# A helical minibinder against a DUF1934 protein

The binder covers a stretch of beta strands and adjoining loops on a DUF1934 domain-containing protein from Bacillota. Aromatic and aliphatic side chains make up much of this surface, with acidic residues alongside them.

Target sequence: MSDKKGISMRIKVLGQQFDSDNNKIDEIQLITDATIKNENGLFIIDYTESSENANDNVTTRLRVTEKKLIMTKLSMVSSTLEFEVDNKYHSIYSTIYGDFKMIISTMEYNYNLNKDGVGDIYLKYMVNLGDGEPYSNALQISLYE

Starting binder, 65 residues: MDEKDERYERFIEFVKLFRKRFKNNPGSKGLIKKFEKALEKVKNGDEDFEEVLKKFIAYFFFLTN

The predicted pose of the binder on its target:
């Protein structure tokens, strides 16, 4: 009686950080299981980052279209970030040190998912904290069987 | 008691907590050492504290998002 909801897949999330001269200075990778569903061209992708302490697990939901990616992190402190070229995203970034005014500027967004959600998403964005020099970040998301 | 000294000490504690939480992330190890070195330069007046803080918070955002 229930509909099939999501399809199980593998997800690779590769984050890269760049300096002001566009040299890569760090990267971090997560490979884990994800579920994907397609609701009329809106892909909903869920995955969990496990830690040694299960209470510290972070669940991420990506809502993805051809032009926009919305990332929601669900933990003890939930956050939502929006990535869209030509649309600056304003937020307050809360840390244990304090709250920081944040602006995300999406410089590149490339979307190549088939109807089953297999493929790649790439975004490159800048994060500004006040009037300082920003760091550039890239996120390469690969969905595969 | 100097307010700048208090902010510096709080930031040192934040970097230590961050190191403990992300000690198993090999990509972060080298950068944490660079931030710890930068904090020594701040103490000696060779670096601006606010610039170091902003860079660390941007890196913390990168690791957690």
């Amino acid at each position: 009686m229930s509909d099939k909801k999501g399809i199980s897949m593998r997800i690779k999330v590769l984050g890269q950080q760049f300096d002001s001269d566009n040299n890569k200075i760090d990267e971090i990778q997560l490979i884990t299981d994800a579920t994907i569903k397609n609701e009329n061209g809106l892909f909903i992708i869920d995955y969990t980052e496990s830690s040694e302490n299960a209470n510290d697990n972070v669940t991420t939901r990506l809502r993805v279209t051809e032009k926009k990616l919305i990332m929601t992190k669900l933990s003890m402190v939930s956050s939502t970030l929006e990535f869209e070229v030509d649309n600056k995203y304003h937020s307050i970034y809360s840390t244990i040190y304090g709250d920081f005014k944040m602006i995300i500027s999406t410089m590149e967004y490339n979307y190549n998912l088939n109807k089953d959600g297999v493929g790649d998403i790439y975004l490159k964005y800048m994060v500004n904290l006040g009037d300082g020099e920003p760091y550039s970040n890239a996120l390469q998301i690969s969905l595969y069987e | 008691m100097d307010e700048k000294d208090e902010r510096y000490e709080r930031f040192i504690e934040f970097v230590k907590l961050f190191r403990k939480r992300f000690k198993n992330n090999p990509g972060s190890k080298g950068l944490i050492k660079k931030f710890e070195k930068a904090l020594e330069k701040v103490k000696n007046g060779d670096e601006d504290f606010e610039e170091v803080l902003k860079k660390f918070i941007a890196y913390f955002f990168f690791l957690t998002n």

Binder helix 3 lies across the strands, with F61 against target L81, Y93, M102 and V127, and F62 beside target D26 and I28. Helix 1 meets the target loop carrying I96 and Y97. All structures and binding outcomes here are computed, not measured.

## The C-terminus and the helix faces

Round 1. Basically, N65L pushes predicted binding downward. The binder's terminal asparagine rests against target L81, and with leucine there the complex cannot be modelled reliably, so no new contacts explain the loss. The starting sequence remains the working design.

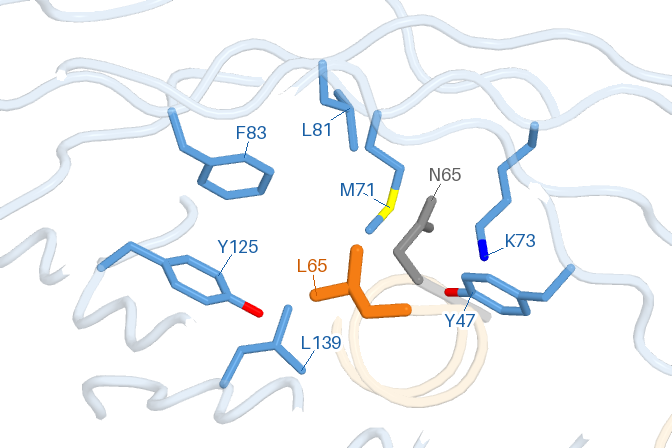
N65L near target M71, K73 and L81, with the old side chain gray, the new one orange and target residues blue. Each close-up shows one of several predicted models, with close polar atoms joined by dashes; only those that persist from model to model count as bonds in the text.

Round 2. The takeaway for F11I with F61L is that predicted binding deteriorates. Binder F11 on helix 1 only grazes target Y97, whereas F61 sits in the hydrophobic patch around target M102. Shrinking F61 seems the likelier cause, but the substitutions come together and the variant's placement is uncertain. Neither is kept.

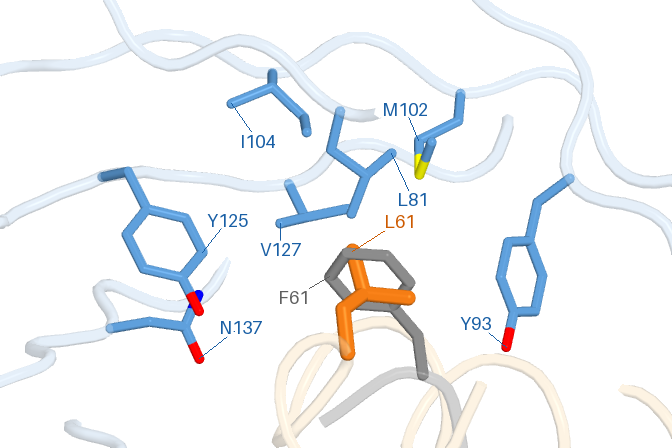
F61L among target L81, Y93, M102 and V127.

Round 3. The F14M and L53I variant's affinity is estimated to be lower than the working design's. Binder F14 on helix 1 covers target I96 and Y97, and L53 meets Y97 from helix 3. The variant has no dependable binding mode and is dropped. Both replacements are hydrophobic, so shape may matter around this loop.

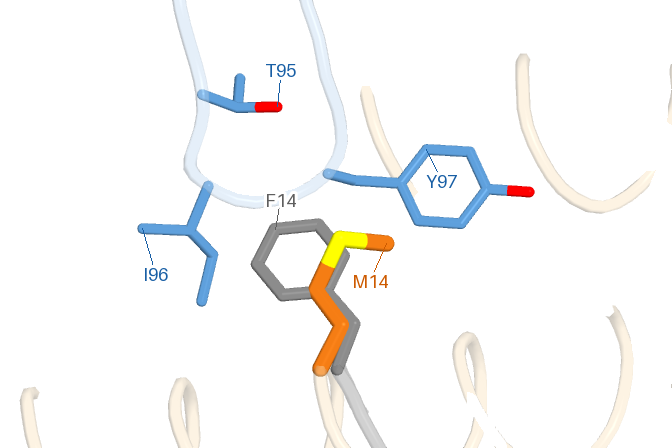
F14M, overlaid on the earlier design's pose, beside target T95, I96 and Y97.

Round 4. Given K54R and I57M on helix 3, modelled binding stays about level. Position 54 trades a salt bridge to target D131 for contact with G132. Position 57 keeps target F100 but exchanges Y93 and L129 for T95, while binder K55 leaves target Y135. The pair is not carried forward.

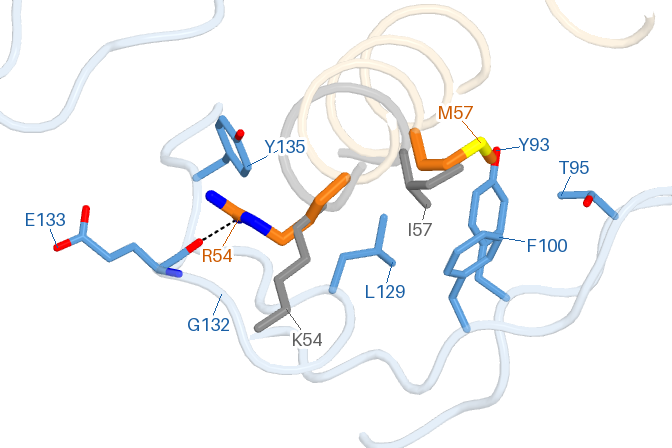
K54R and I57M near target T95, F100 and G132.

Round 5. For predicted binding, K54I with F61L is detrimental. The pair removes both the charge facing target D131 and the ring in the hydrophobic patch, and no trustworthy complex emerges. F61L has now appeared in two discarded variants, though never alone.

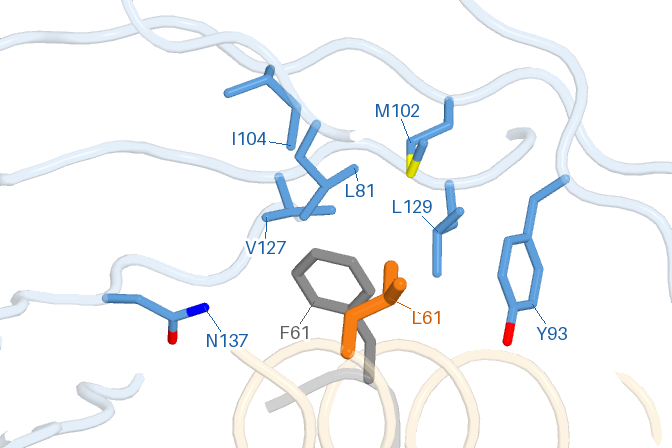
F61L with target L81, Y93, M102 and L129.

Round 6. Taken on its own, F14W appears binding-neutral in the model. The larger ring retains target I96 and Y97 and reaches T95, while binder K23 gains a salt bridge to target E52. These additions bring no clear benefit, so the working design is unchanged.

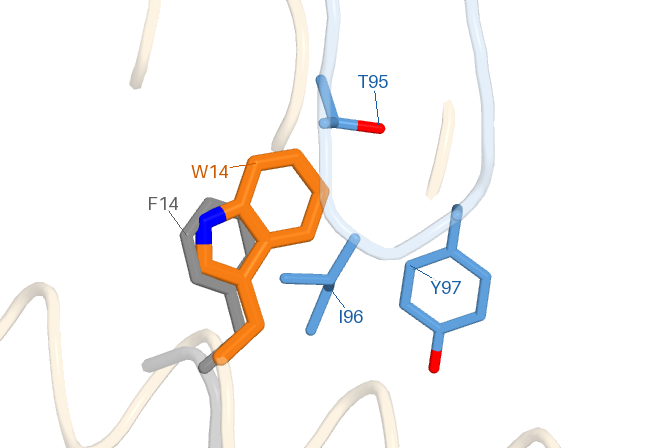
F14W beside target T95, I96 and Y97, with the old binder overlaid on the new pose.

Round 7. R7L pushes computed binding downward. This helix 1 arginine only brushes target Y97, and the leucine variant cannot be placed with confidence. So slight a contact does not explain the loss. R7 stays.

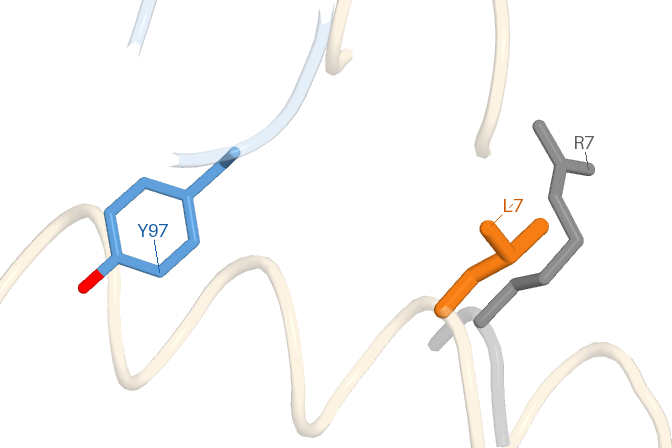
R7L next to target Y97.

## Around target D26 and D131

Round 8. The N25H variant's affinity is estimated to be higher than the working design's. In the loop after binder helix 1, asparagine scarcely reaches target I28. Histidine lies against it and hydrogen-bonds to target D26, plausibly because its ring offers both a flat face and a donor. Elsewhere, binder F11 settles onto target Y97, while the K55 and I57 contacts with target Y135 and L129, respectively, lapse. N25H is adopted.

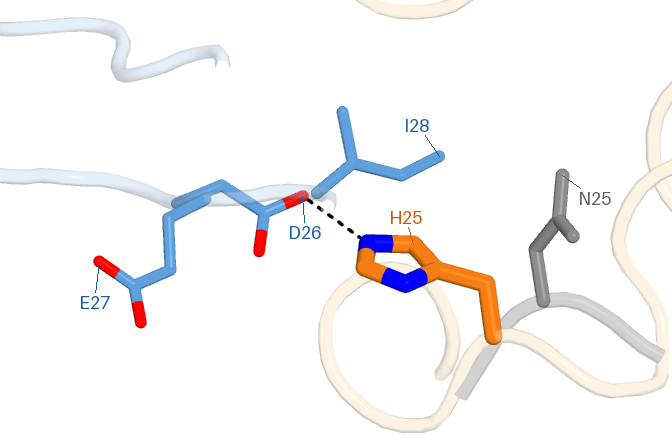
N25H beside target D26, E27 and I28.

Round 9. Given K54L, predicted binding rises. The helix 3 lysine's salt bridge to target D131 gives way to leucine contacts with F100 and G132, and binder L31 picks up target D26. Covering nonpolar surface may be worth more here than an ion pair that competes with water. K54L joins the working design.

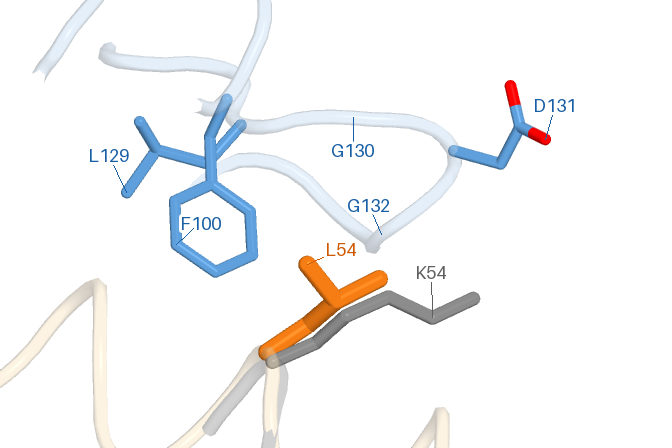
K54L near target F100, D131 and G132.

## Helix 1 and the surroundings of target Y97

Round 10. For modelled binding, E13A is neutral. Neither side chain at this helix 1 position holds a lasting contact with the target, which fits the result, although binder L31 slips off target D26. E13 is retained.

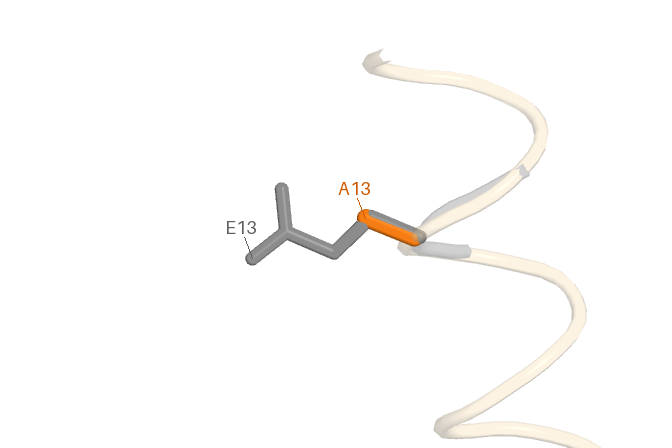
E13A, with no target residue close enough to draw.

Round 11. By itself, R7E appears to leave predicted binding unchanged. In the current design arginine hydrogen-bonds to target Y97, which glutamate merely skims. Binder E50 also comes near the like-charged target D131. The hydrogen bond seems dispensable, but the substitution is not kept.

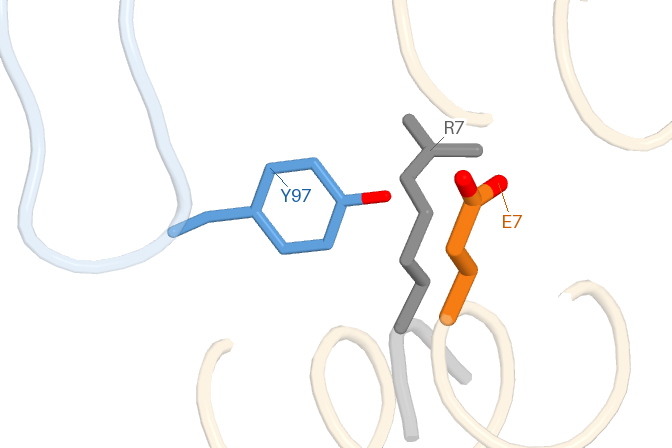
R7E next to target Y97.

Round 12. F14H is predicted to make binding deteriorate. Histidine keeps target I96 and Y97 and hydrogen-bonds to the latter, but loses T95. Binder R7 and R10 lose their hydrogen bonds to Y97, and L53 leaves target F100, although I57 gains Y97. A smaller, more polar ring probably suits this loop less well, and it is set aside.

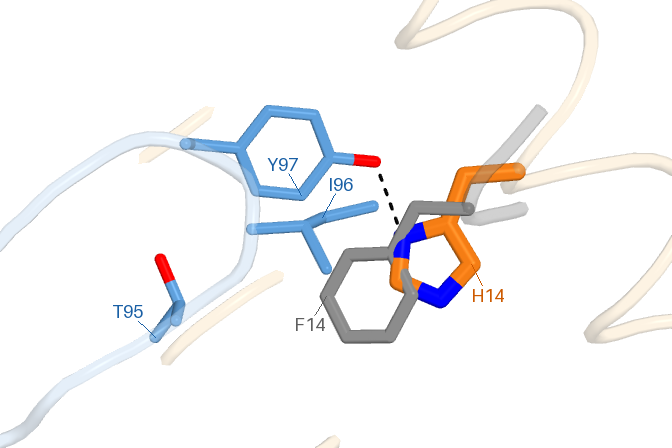
F14H against target T95, I96 and Y97.

Round 13. Together, F14W and I57A push predicted binding upward. Tryptophan keeps the loop contacts and adds target F100, while alanine on helix 3 holds F100 and gives up Y93. Binder L17, F22 and L54 gain target I96, I28 and L129, respectively, as L31 and F60 lose contacts. Trimming position 57 may make room for the tryptophan, which missed F100 in round 6, but I57A is not tested alone and the background has changed. Both are carried forward.

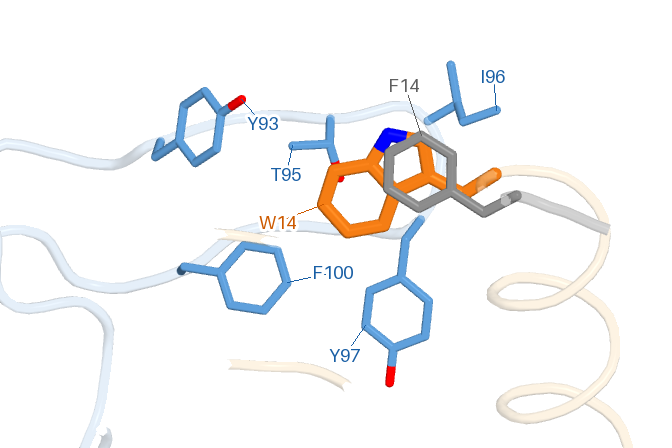
F14W with target T95, I96, Y97 and F100.

Round 14. The takeaway for F49M is that computed binding holds steady. The helix 3 phenylalanine leans on target Y97, whereas methionine hardly reaches it. Binder R7 gains packing against that tyrosine, perhaps compensating. F49 remains.

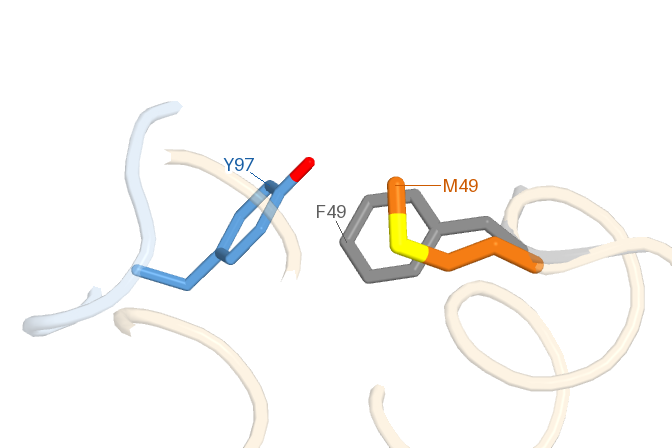
F49M near target Y97.

## Helix 3 along the target strands

Round 15. The A57Y variant's affinity is estimated to be far lower than the working design's. Tyrosine adds target Y93 and T95 to alanine's contact with F100, and binder L31 regains target I25 and D26. However, binder W14 loses T95, and R7 and R10 lose their hydrogen bonds to target Y97. The bulky ring probably crowds helix 1 at the loop, so alanine stays.

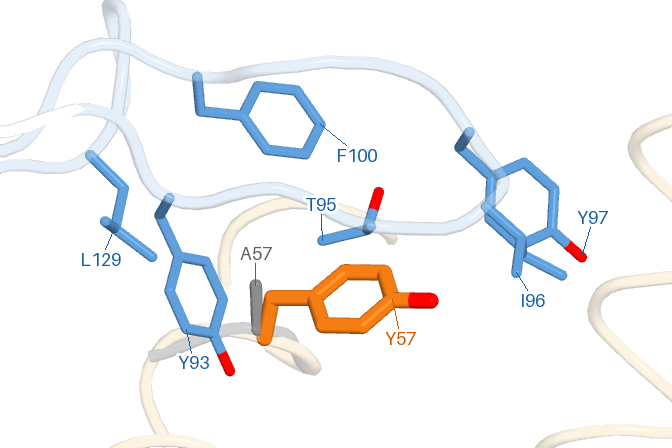
A57Y among target Y93, T95 and F100.

Round 16. Given A58Q, F60E and F61Y, modelled binding rises. Q58 retains alanine's contacts with target Q17 and Y135, adds L129, and hydrogen-bonds to the backbone of V127 and E133. E60 hydrogen-bonds to target Y93, which F60 only grazed. Y61 preserves the ring's packing, and its hydrogen bond goes to target Y125, where F61 had a backbone bond to Y93.

Elsewhere, binder L31 and Y59 gain target I25 and T64 bonds to target Y93, while F22, F62 and N65 shed some packing. Well-placed polar groups around an intact aromatic contact may explain the gain, though no single substitution can be credited. All three are adopted.

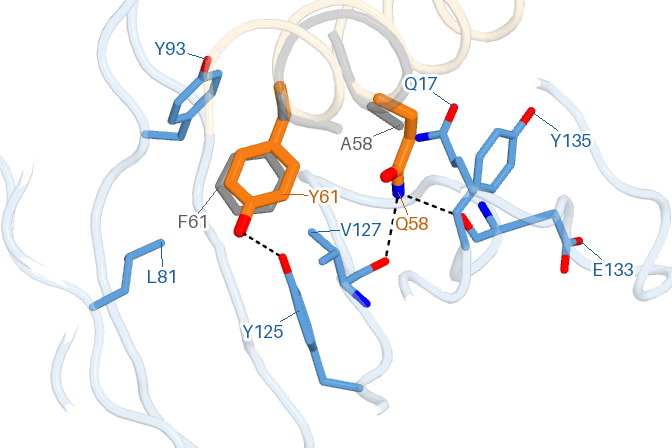
F61Y and A58Q with target Q17, Y125, V127, E133 and Y135.

Round 17. For predicted binding, the combination of S28A, Y61L and N65L is strongly detrimental. On helix 2, A28 loses serine's faint contact with target D26. L61 still touches target Y93 and M102 but gives up L81, Y125 and V127. L65 reaches target M71, L81 and Y125 at the cost of a hydrogen bond to Y93, which binder T64 also loses. An underfilled patch may contribute, but N65L alone was also unfavorable in round 1. None is kept.

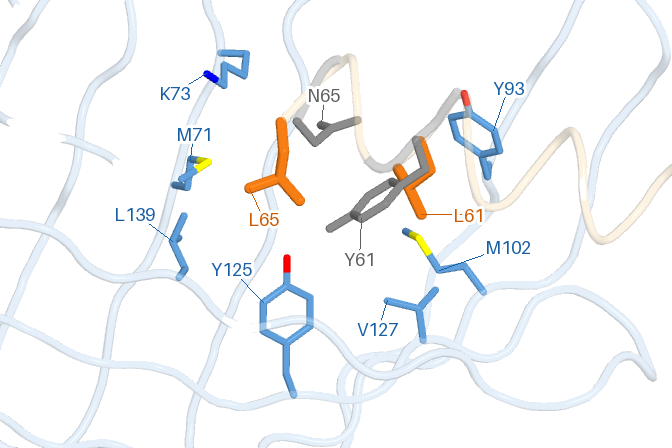
Y61L and N65L near target M71, Y93, M102 and Y125.

Round 18. Taken together, Y59K, Y61V and F62T appear to disfavor modelled binding greatly. K59 replaces tyrosine's packing on target I25 and D26 with a salt bridge to D26 and a hydrogen bond to Q17. V61 keeps only Y93 from the target's hydrophobic patch. T62 leaves target G15 to Q17 and D26 to I28 for Y125, V127 and N137. The new contacts, including a salt bridge from binder R21 to target E49, apparently cannot replace the broad aromatic surfaces. The working design stands.

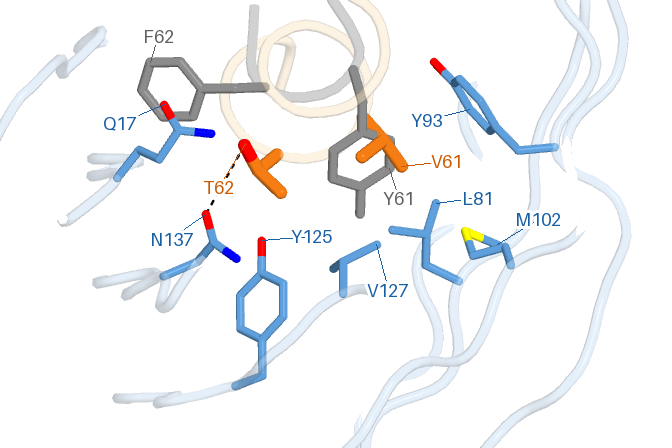
Y61V and F62T near target Y93, Y125, V127 and N137.

Round 19. L54I pushes predicted binding sharply downward. Leucine touches target F100, L129 and G132, whereas isoleucine reaches only D131 and G132. Binder Q58 also loses its hydrogen bonds to target Q17 and V127. The side chains are isomers, so branching near the backbone probably spoils the fit. Leucine is retained.

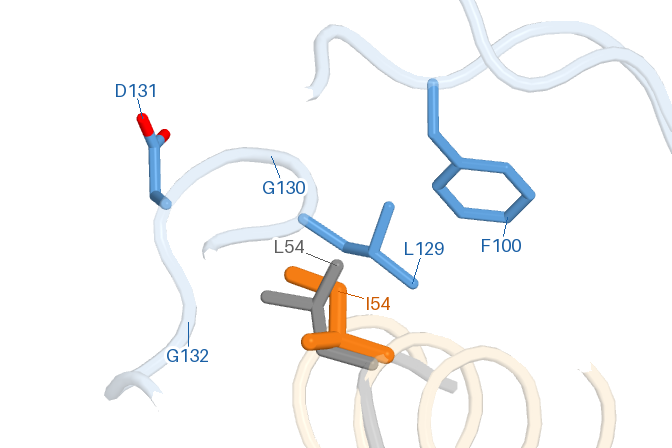
L54I beside target F100, L129, D131 and G132.

## The whole interface

The best design comes from round 16 and is predicted to bind far better than the start, with a confidently modelled interface. It carries F14W, N25H, K54L, I57A, A58Q, F60E and F61Y.

Final sequence: MDEKDERYERFIEWVKLFRKRFKNHPGSKGLIKKFEKALEKVKNGDEDFEEVLLKFAQYEYFLTN

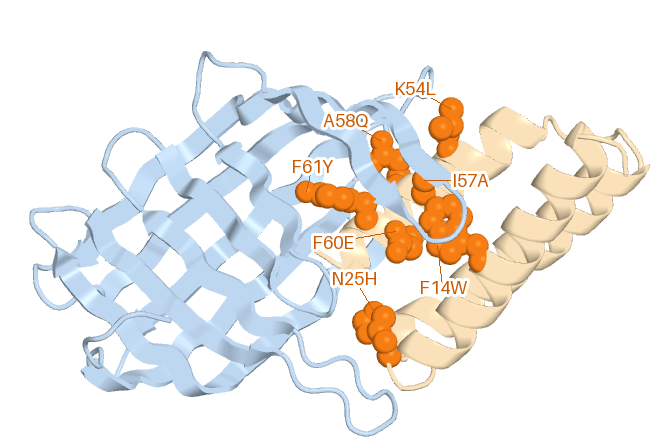
The final complex, with the target pale blue, the binder pale orange and side chains that differ from the start as orange spheres.

On the target strands, the predictions favor an aromatic helix face: binder Y61 in the patch around target M102 and Y125, with Y59 and F62 covering the strand that carries D26. They also favor hydrogen-bonding side chains around that face, namely H25 toward target D26 and, as part of a set with Y61, Q58 toward the target backbone and E60 toward Y93.

Near target Y97 and F100, the preferred arrangement pairs a large, mostly nonpolar ring at binder position 14 with a small residue at 57, and puts leucine specifically at 54. The predictions argue against histidine at 14, tyrosine at 57, isoleucine at 54 and leucine at 7 or 65. Every variant lacking an aromatic ring at 61 also fares worse, although each carries other substitutions. Across this surface, matching shape appears to count for more than simply adding hydrophobicity or salt bridges.